# Designing a nanobody against glutaredoxin

The target is glutaredoxin from Actinomycetes.

Target sequence: MNGDDHPHHRAAEPQLVVYGTGWCPDVRRSRALLDEAGIAYTYVDLDADETATELVRQLQRGQRRVPTLLWPDGSFLVEPTDDQLRAHLDPRGRKPADLAG

Starting nanobody, numbered sequentially along its chain: AVQLQASGGGFVQPGGSLRLSCAASGFSSALLYEGWFRQAPGKEREFVSYISLSDGSTYYADSVKGRFTISRDNSKNTVYLQMNSLRAEDTATYYCAKSPILLRYSDSELLLYWGQGTQVTVSS

Modelled complex:
């Protein structure tokens, strides 16, 4: 898993992170929407990850509401409706991360 | 809590090489990117390079492409920056960091975990 010879921006896509807890229905609903849309993401369980809980609290003035979805560019959504999530996934309004060059 | 320790800095002549190391303790599956910033006196912090934990992809600032190589030893939870063909303008304090977002978008302490810096000085 060594990518140290990439001269240009290449294939790999930066990852969306989805923060959740337990069997929260809102977390399941947002994950189902992402799965149907074919969007890759890393899921993080806040109950098992203190650092992740700290990160989520940084985004929410101390709260840890879920689902929280964090994109590689730092944009994020907290407890979005399906329409809000779909709007954020719209490629017309969203540019790929432009990494170091 | 995640803690980072950068090392390997020093004095080197132009054209020389150094290898920086960043050892991390602690773990979080939310910290998907590891990499390096640098800051010279009187200048703003500059993104240098990062590596993605999710797929191993690497990224470099234009100023260092072709000269610097980032890599990671998963067994030691350590990230390396091999710096070749060093120039005077590479003189800076180098900081390693982890983040859930792309390091070039982290322009404050928010969403960043980093350690103390290590000094690199390139002079003839």
């Amino acid at each position: 898993m060594n990518g140290d010879d990439h001269p240009h921006h290449r294939a790999a896509e930066p990852q969306l992170v989805v923060y959740g807890t337990g069997w929260c229905p809102d977390v399941r609903r947002s994950r189902a929407l992402l799965d149907e849309a074919g969007i890759a993401y890393t899921y993080v369980d806040l109950d098992a990850d203190e650092t992740a809980t700290e990160l989520v609290r940084q985004l929410q003035r101390g709260q840890r509401r879920v689902p929280t979805l964090l994109w590689p560019d730092g944009s994020f959504l907290v407890e979005p409706t399906d329409d809000q999530l779909r709007a954020h996934l719209d490629p017309r309004g969203r540019k790929p991360a432009d990494l170091a060059g | 809590a995640v803690q980072l320790q950068a090392s390997g800095g020093g004095f080197v002549q132009p054209g020389g090489s150094l290898r920086l190391s960043c050892a991390a303790s602690g773990f979080s599956s939310a910290l998907l990117y590891e990499g390096w910033f640098r800051q010279a006196p009187g200048k703003e912090r500059e993104f240098v390079s990062y590596i993605s934990l999710s797929d191993g992809s690497t990224y470099y600032a234009d100023s260092v492409k072709g000269r610097f190589t980032i890599s990671r030893d998963n067994s030691k939870n350590t990230v390396y920056l091999q710096m070749n063909s060093l120039r005077a303008e590479d003189t800076a304090t180098y900081y390693c960091a982890k983040s859930p977002i792309l390091l070039r978008y982290s322009d404050s302490e928010l969403l960043l975990y980093w350690g103390q810096g290590t000094q690199v000085t390139v002079s003839s």

Every structure and effect described here is a computed prediction, not a measurement.

## Variant 1: positions 56, 57 and 105

By the model's account, leucine in place of Gly56, isoleucine in place of Ser57 and phenylalanine in place of Tyr105 together likely enhance binding. In the binder's CDR2 loop, serine only grazes target Ala12, whereas the larger, nonpolar Ile57 packs against Ala12 and Glu13. Position 56 makes no lasting contact either way, and both rings at 105, in CDR3, rest on target Asp73. The added packing may help, but the pose also shifts, and no single change can be credited. This variant becomes the template, on which further changes are made.

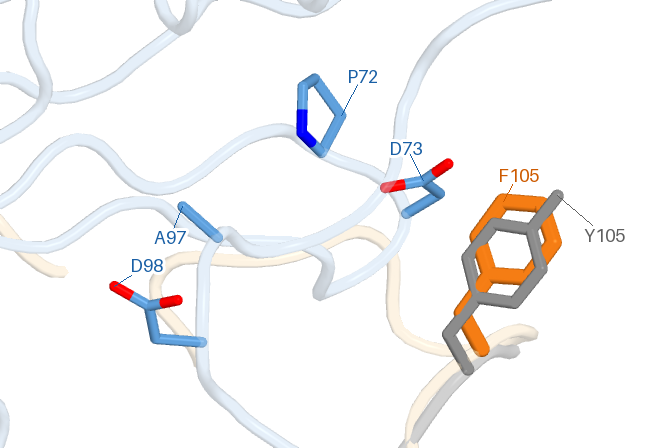
Phenylalanine (orange) in place of Tyr105 (gray), with target Pro72, Asp73, Ala97 and Asp98 (blue). Here and below, any dashes link polar atoms that lie close in one sampled model; a bond that most other predictions lack is treated as absent in the text.

## Variant 2: positions 30, 31 and 57

Glycine in place of Ala30, phenylalanine in place of Leu31 and serine in place of Ile57 greatly decrease the binder's predicted affinity. In the template's CDR1, Ala30 lies against target Tyr19 and Val44, and Leu31 against target Thr51. The variant cannot be placed reliably, so contacts cannot show which change is responsible. The template stands.

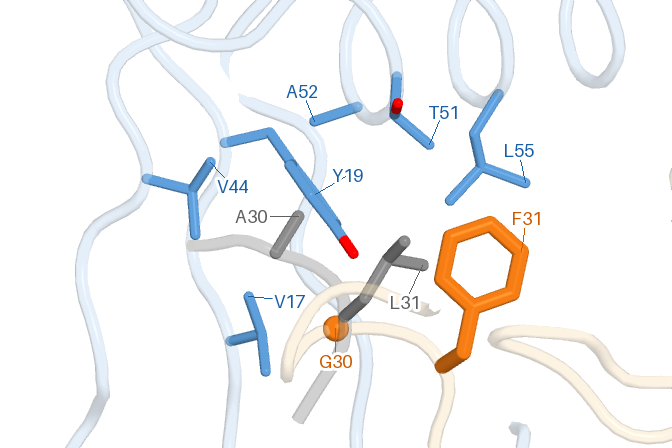
Glycine in place of Ala30 and phenylalanine in place of Leu31, near target Tyr19, Val44 and Thr51.

## Variant 3: position 57

Serine in place of Ile57, alone this time, seems to hurt predicted binding. Packing against target Ala12 and Glu13 dwindles to a light touch on Ala12, and binder Leu32 loses target Thr42. Isoleucine probably covers this target loop better than a small polar side chain can, and it stays.

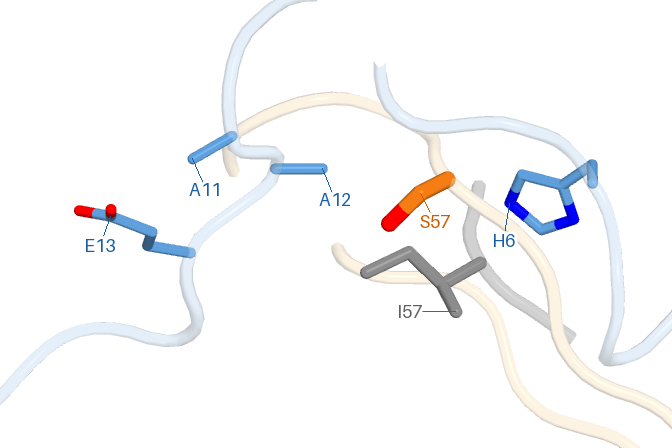
Serine in place of Ile57, near target Ala11, Ala12 and Glu13.

## Variant 4: position 113

With valine in place of Tyr113, predicted binding rises. The CDR3 tyrosine lies along a target helix, packing against Thr51 and Leu55 and hydrogen bonding to Glu54, while valine merely brushes Thr51. These reduced contacts do not explain the gain. Val113 joins the template.

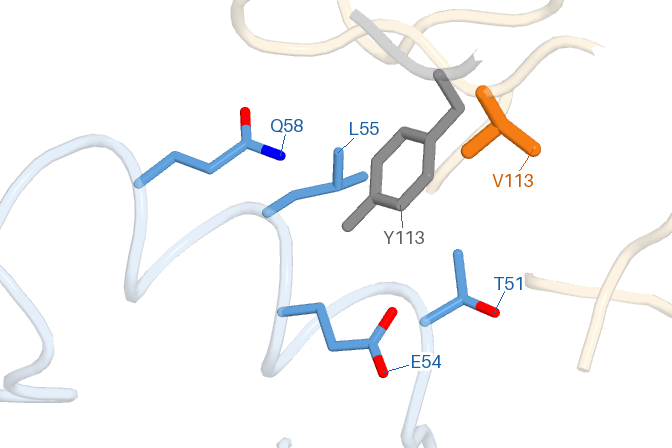
Valine in place of Tyr113, near target Thr51, Glu54 and Leu55.

## Variant 5: position 113

According to the model, leucine in place of Val113 likely diminishes binding. Both only graze target Thr51, so contacts do not distinguish them. Valine's compact, beta-branched shape may suit the binder's own backbone here. The template keeps it.

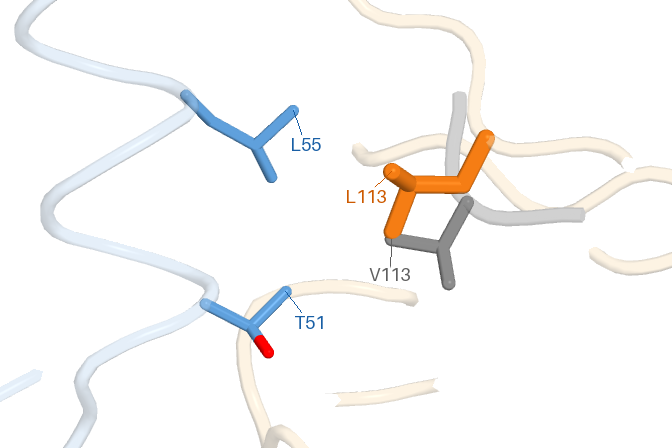
Leucine in place of Val113, near target Thr51 and Leu55.

## Variant 6: position 31

Lysine in place of Leu31 sharply decreases the computed affinity. Leucine lightly touches Thr51 and Leu55 on the target helix, and with lysine no dependable complex emerges. A charge may be hard to accommodate beside this largely nonpolar patch, or leucine may help shape CDR1. Leu31 stays.

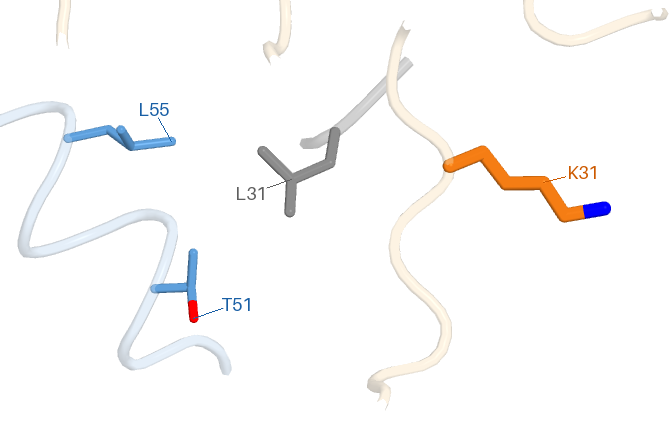
Lysine in place of Leu31, overlaid on the template's pose near target Thr51 and Leu55.

## Variant 7: positions 101, 105 and 113

Valine in place of Ile101, with tyrosine in place of both Phe105 and Val113, seems to hurt predicted binding badly. Val101 retains isoleucine's contacts with target Leu70, Pro72 and Gly74, Tyr105 still meets target Asp73, and Tyr113 again covers target Thr51 and Leu55. Undoing variant 4 plausibly contributes, but the contacts leave the large loss unexplained. None of these changes is kept.

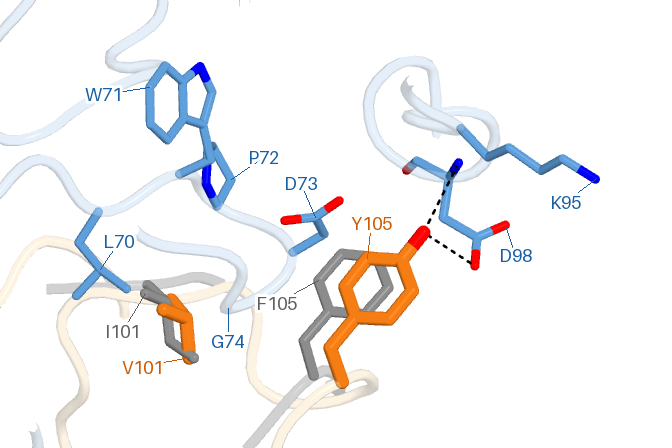
Valine in place of Ile101 and tyrosine in place of Phe105, near target Leu70, Pro72, Asp73 and Gly74.

## Variant 8: positions 29, 32 and 33

Given arginine in place of Ser29, phenylalanine in place of Leu32 and threonine in place of Tyr33, modelled binding drops steeply. All three CDR1 positions engage the target in the template. Ser29 makes a backbone hydrogen bond with target Asp49, Leu32 packs against target Val17, and Tyr33 meets target Pro14 and hydrogen bonds to the backbone of Gln15. The variant's placement is too uncertain to tell which interaction fails, and it is discarded.

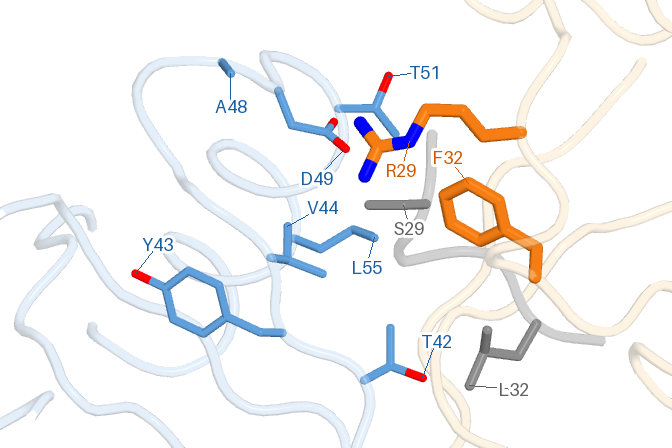
Arginine in place of Ser29 and phenylalanine in place of Leu32, overlaid on the template's pose near target Thr42, Val44 and Asp49.

## Variant 9: positions 105 and 113

The model suggests that tyrosine in place of Phe105 and threonine in place of Val113 likely diminish binding. Tyr105 keeps target Asp73 and adds packing and a hydrogen bond to target Asp98, while Thr113 loses the faint contact with target Thr51. An extra hydrogen bond need not bring a net gain, since polar groups give up water to form it. The template is unchanged.

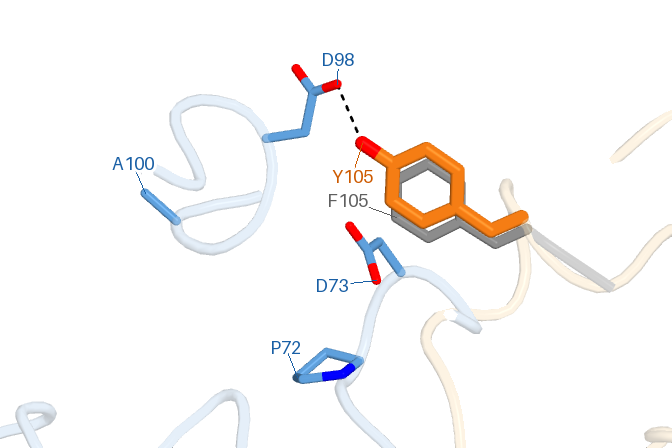
Tyrosine in place of Phe105, near target Asp73 and Asp98.

## Variant 10: position 30

Glycine in place of Ala30 increases the binder's predicted affinity. Alanine packs against target Tyr19, Val44 and Ala52, whereas glycine only skims target Val17 and Val44. Elsewhere, binder Ile57 regains packing against target Ala12. Removing the methyl group or freeing the backbone may let the binder settle better. Gly30 enters the template, showing that a losing combination such as variant 2 can hide a useful change.

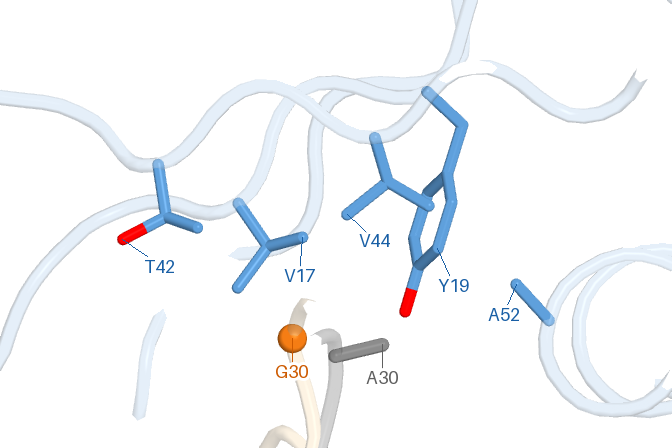
Glycine in place of Ala30, near target Val17, Tyr19, Val44 and Ala52.

## Variant 11: position 106

Threonine in place of Ser106 seems to do next to nothing to predicted binding. Neither CDR3 residue holds a contact with the target, which may explain the indifference, although binder Ile57 loses its packing against target Ala12. The template keeps serine.

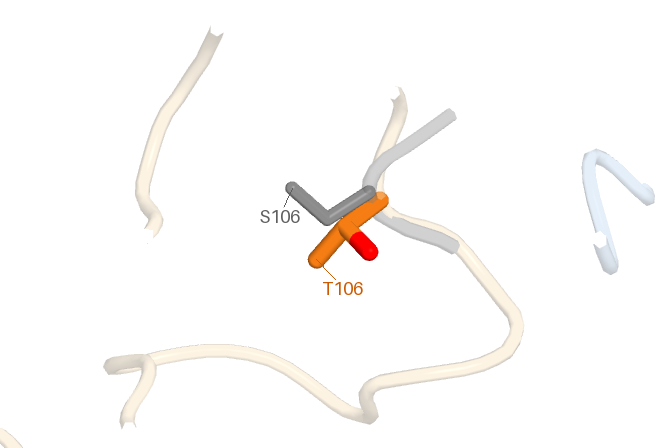
Threonine in place of Ser106, with no target residue near enough to show.

## Variant 12: position 33

With leucine in place of Tyr33, predicted binding drops sharply. Tyrosine only lightly touches target Pro14, Gln15 and Pro72 in this template, yet the variant has no trustworthy pose. Leucine lacks the aromatic ring and the hydroxyl that can bond to the target backbone, and either could matter. Tyr33 stays.

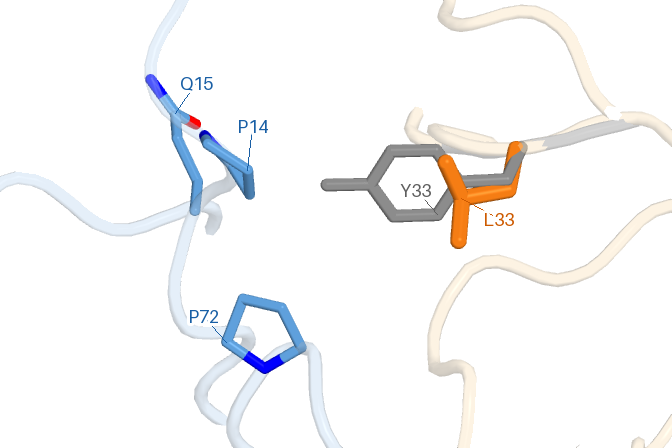
Leucine in place of Tyr33, overlaid on the template's pose near target Pro14, Gln15 and Pro72.

## Variant 13: position 54

From what the model says, aspartate in place of Ser54 likely has no appreciable effect on binding. The CDR2 serine just reaches target Ala12, and aspartate makes no persistent contact, so its charge probably stays in water. Serine is retained.

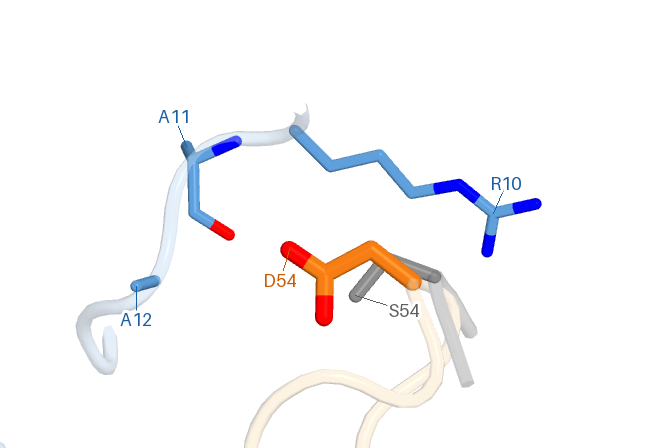
Aspartate in place of Ser54, near target Arg10, Ala11 and Ala12.

## Variant 14: positions 32, 105 and 112

Valine in place of Leu32, with tyrosine in place of both Phe105 and Leu112, greatly decreases the expected affinity. The shorter Val32 loses target Val17 and only grazes Gln15 and Thr42. Tyr105 keeps target Asp73, while Tyr112 gives up a slight touch on target Leu55.

Binder Leu111 also loses its backbone hydrogen bond to target Gln58. New contacts, from Tyr33 to target Pro72 and from Ser54 to target Gln15, apparently fail to compensate. No one change can be blamed, and the template stands.

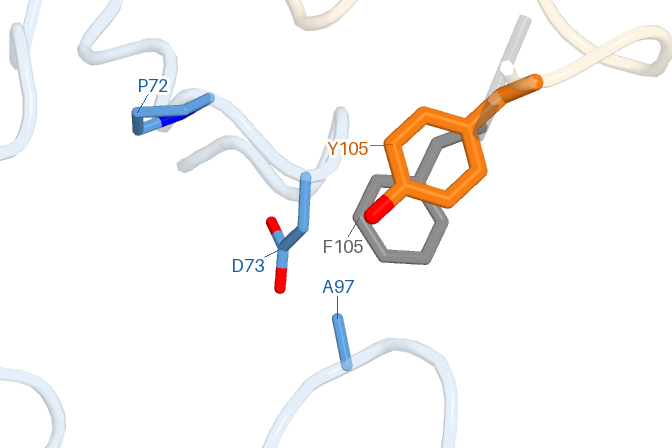
Tyrosine in place of Phe105, near target Pro72, Asp73 and Ala97.

## Variant 15: positions 107 and 108

Asparagine in place of Asp107 and threonine in place of Ser108 seem to help predicted binding. Neither CDR3 position steadily touches the target before or after, so contacts offer no explanation. Removing a negative charge could ease repulsion from this acidic target, or the pair could alter the loop's shape. Both join the template.

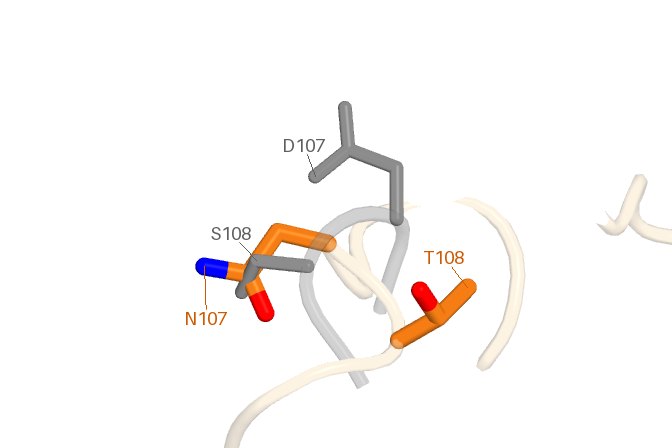
Asparagine in place of Asp107 and threonine in place of Ser108, with no target residue near enough to show.

## Variant 16: position 32

Given lysine in place of Leu32, computed binding drops. Leucine packs against Val17 and Thr42 on the target's strands. Lysine keeps Val17, hydrogen bonds to Thr42 and forms a salt bridge with target Glu13. However, the pose shifts: binder Ser29 and Tyr33 lose their hydrogen bonds to target Asp49 and Gln15, and binder Leu102 leaves target Pro14. These losses probably outweigh the local gains, and Leu32 stays.

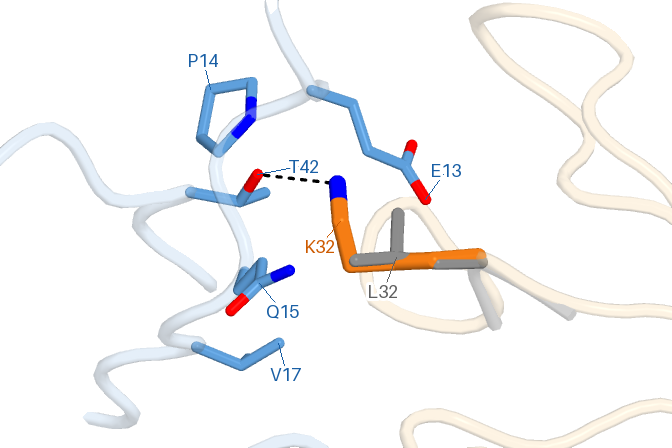
Lysine in place of Leu32, near target Glu13, Val17 and Thr42.

## Variant 17: positions 32 and 111

In the model, tyrosine in place of Leu32 and phenylalanine in place of Leu111 likely diminish binding severely. The template sets Leu32 against target Val17 and Thr42, and Leu111, in CDR3, against target Leu59 and Leu70. An aromatic ring may be too bulky at either site, though no reliable pose is available to show it. Both leucines remain.

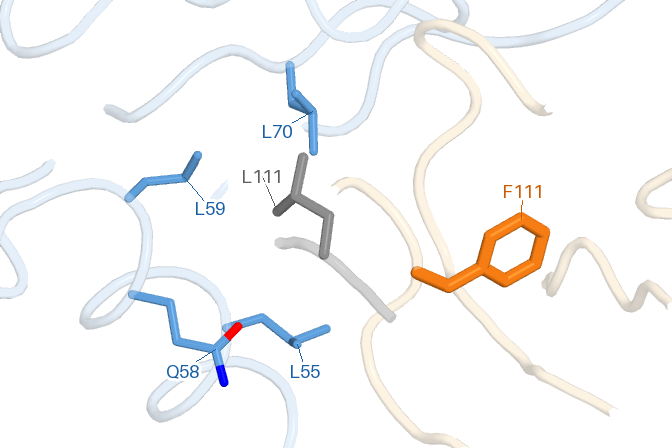
Phenylalanine in place of Leu111, overlaid on the template's pose near target Leu55, Leu59 and Leu70.

## Variant 18: positions 57 and 111

Serine in place of Ile57 and proline in place of Leu111 strongly decrease predicted affinity. Position 57 loses target Ala12 and Pro14, position 111 trades target Leu59 and Leu70 for Leu55, and binder Tyr33 loses its hydrogen bond to target Gln15. Serine is already unfavorable in variant 3, and the short, rigid proline may add to the cost. Neither is kept.

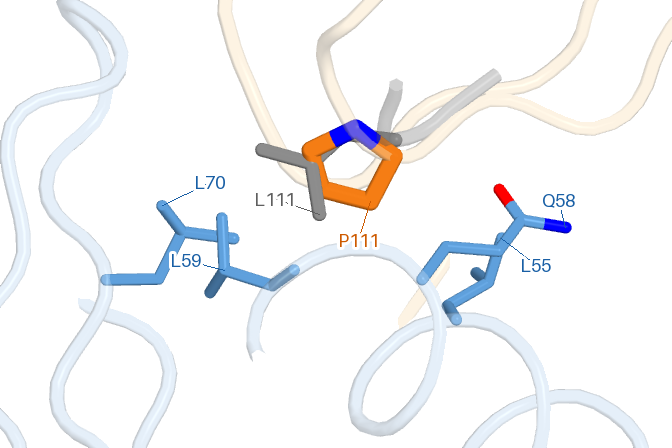
Proline in place of Leu111, near target Leu55, Leu59 and Leu70.

## Variant 19: positions 29, 56 and 111

Methionine in place of Ser29, valine in place of Leu56 and asparagine in place of Leu111 seem to hurt predicted binding greatly. In the template, Ser29 bonds to target Asp49, Leu56 has no regular partner, and Leu111 meets target Leu59 and Leu70. Polar asparagine is plausibly a poor match for those leucines, but the variant cannot be positioned with confidence, so the cause remains open. The template stands.

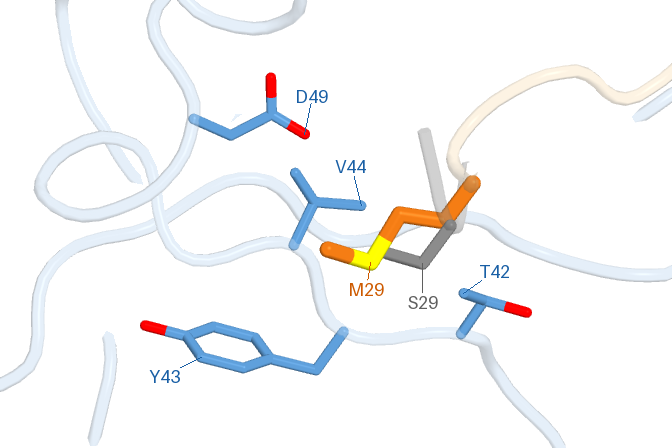
Methionine in place of Ser29, overlaid on the template's pose near target Val44 and Asp49.

## What this target wants from a binder

The best design is variant 15, predicted to bind far better than the starting nanobody. It carries Gly30, Leu56, Ile57, Phe105, Asn107, Thr108 and Val113.

Final sequence: AVQLQASGGGFVQPGGSLRLSCAASGFSSGLLYEGWFRQAPGKEREFVSYISLSDLITYYADSVKGRFTISRDNSKNTVYLQMNSLRAEDTATYYCAKSPILLRFSNTELLLVWGQGTQVTVSS

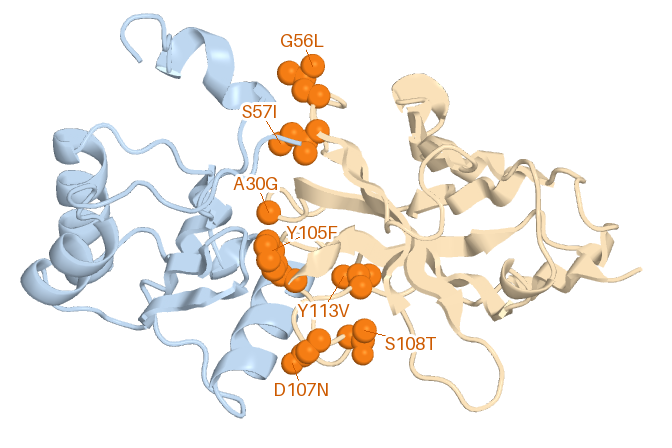
The final complex, with the target pale blue, the binder pale orange and side chains that differ from the start as orange spheres.

The predictions favor a largely nonpolar CDR3 face. Binder Pro100, Ile101 and Leu111 gather around target Leu70, with Leu111 also reaching target Leu59 and Leu110 resting on target Gln58. Leu102 packs against target Pro14 and Pro72 and pairs its backbone with the latter, while Phe105 covers target Asp73 and Leu99.

In CDR1, they favor Ser28 and Ser29 bonding to target Asp49, glycine at 30, leucines at 31 and 32, and tyrosine at 33 for the backbone of target Gln15. Framework Val2 meets target Thr51, and isoleucine is preferred to serine at 57, beside target Ala12 and Pro14. Valine at 113 and the Asn107 and Thr108 pair are favored despite little or no contact.

The predictions argue against lysine at 31 or 32, leucine at 33, and tyrosine or leucine at 113. Resizing Leu32 or replacing Leu111 also looks risky, although that evidence comes only from combined changes. Overall, they favor preserving the nonpolar packing and backbone hydrogen bonds over adding new polar contacts.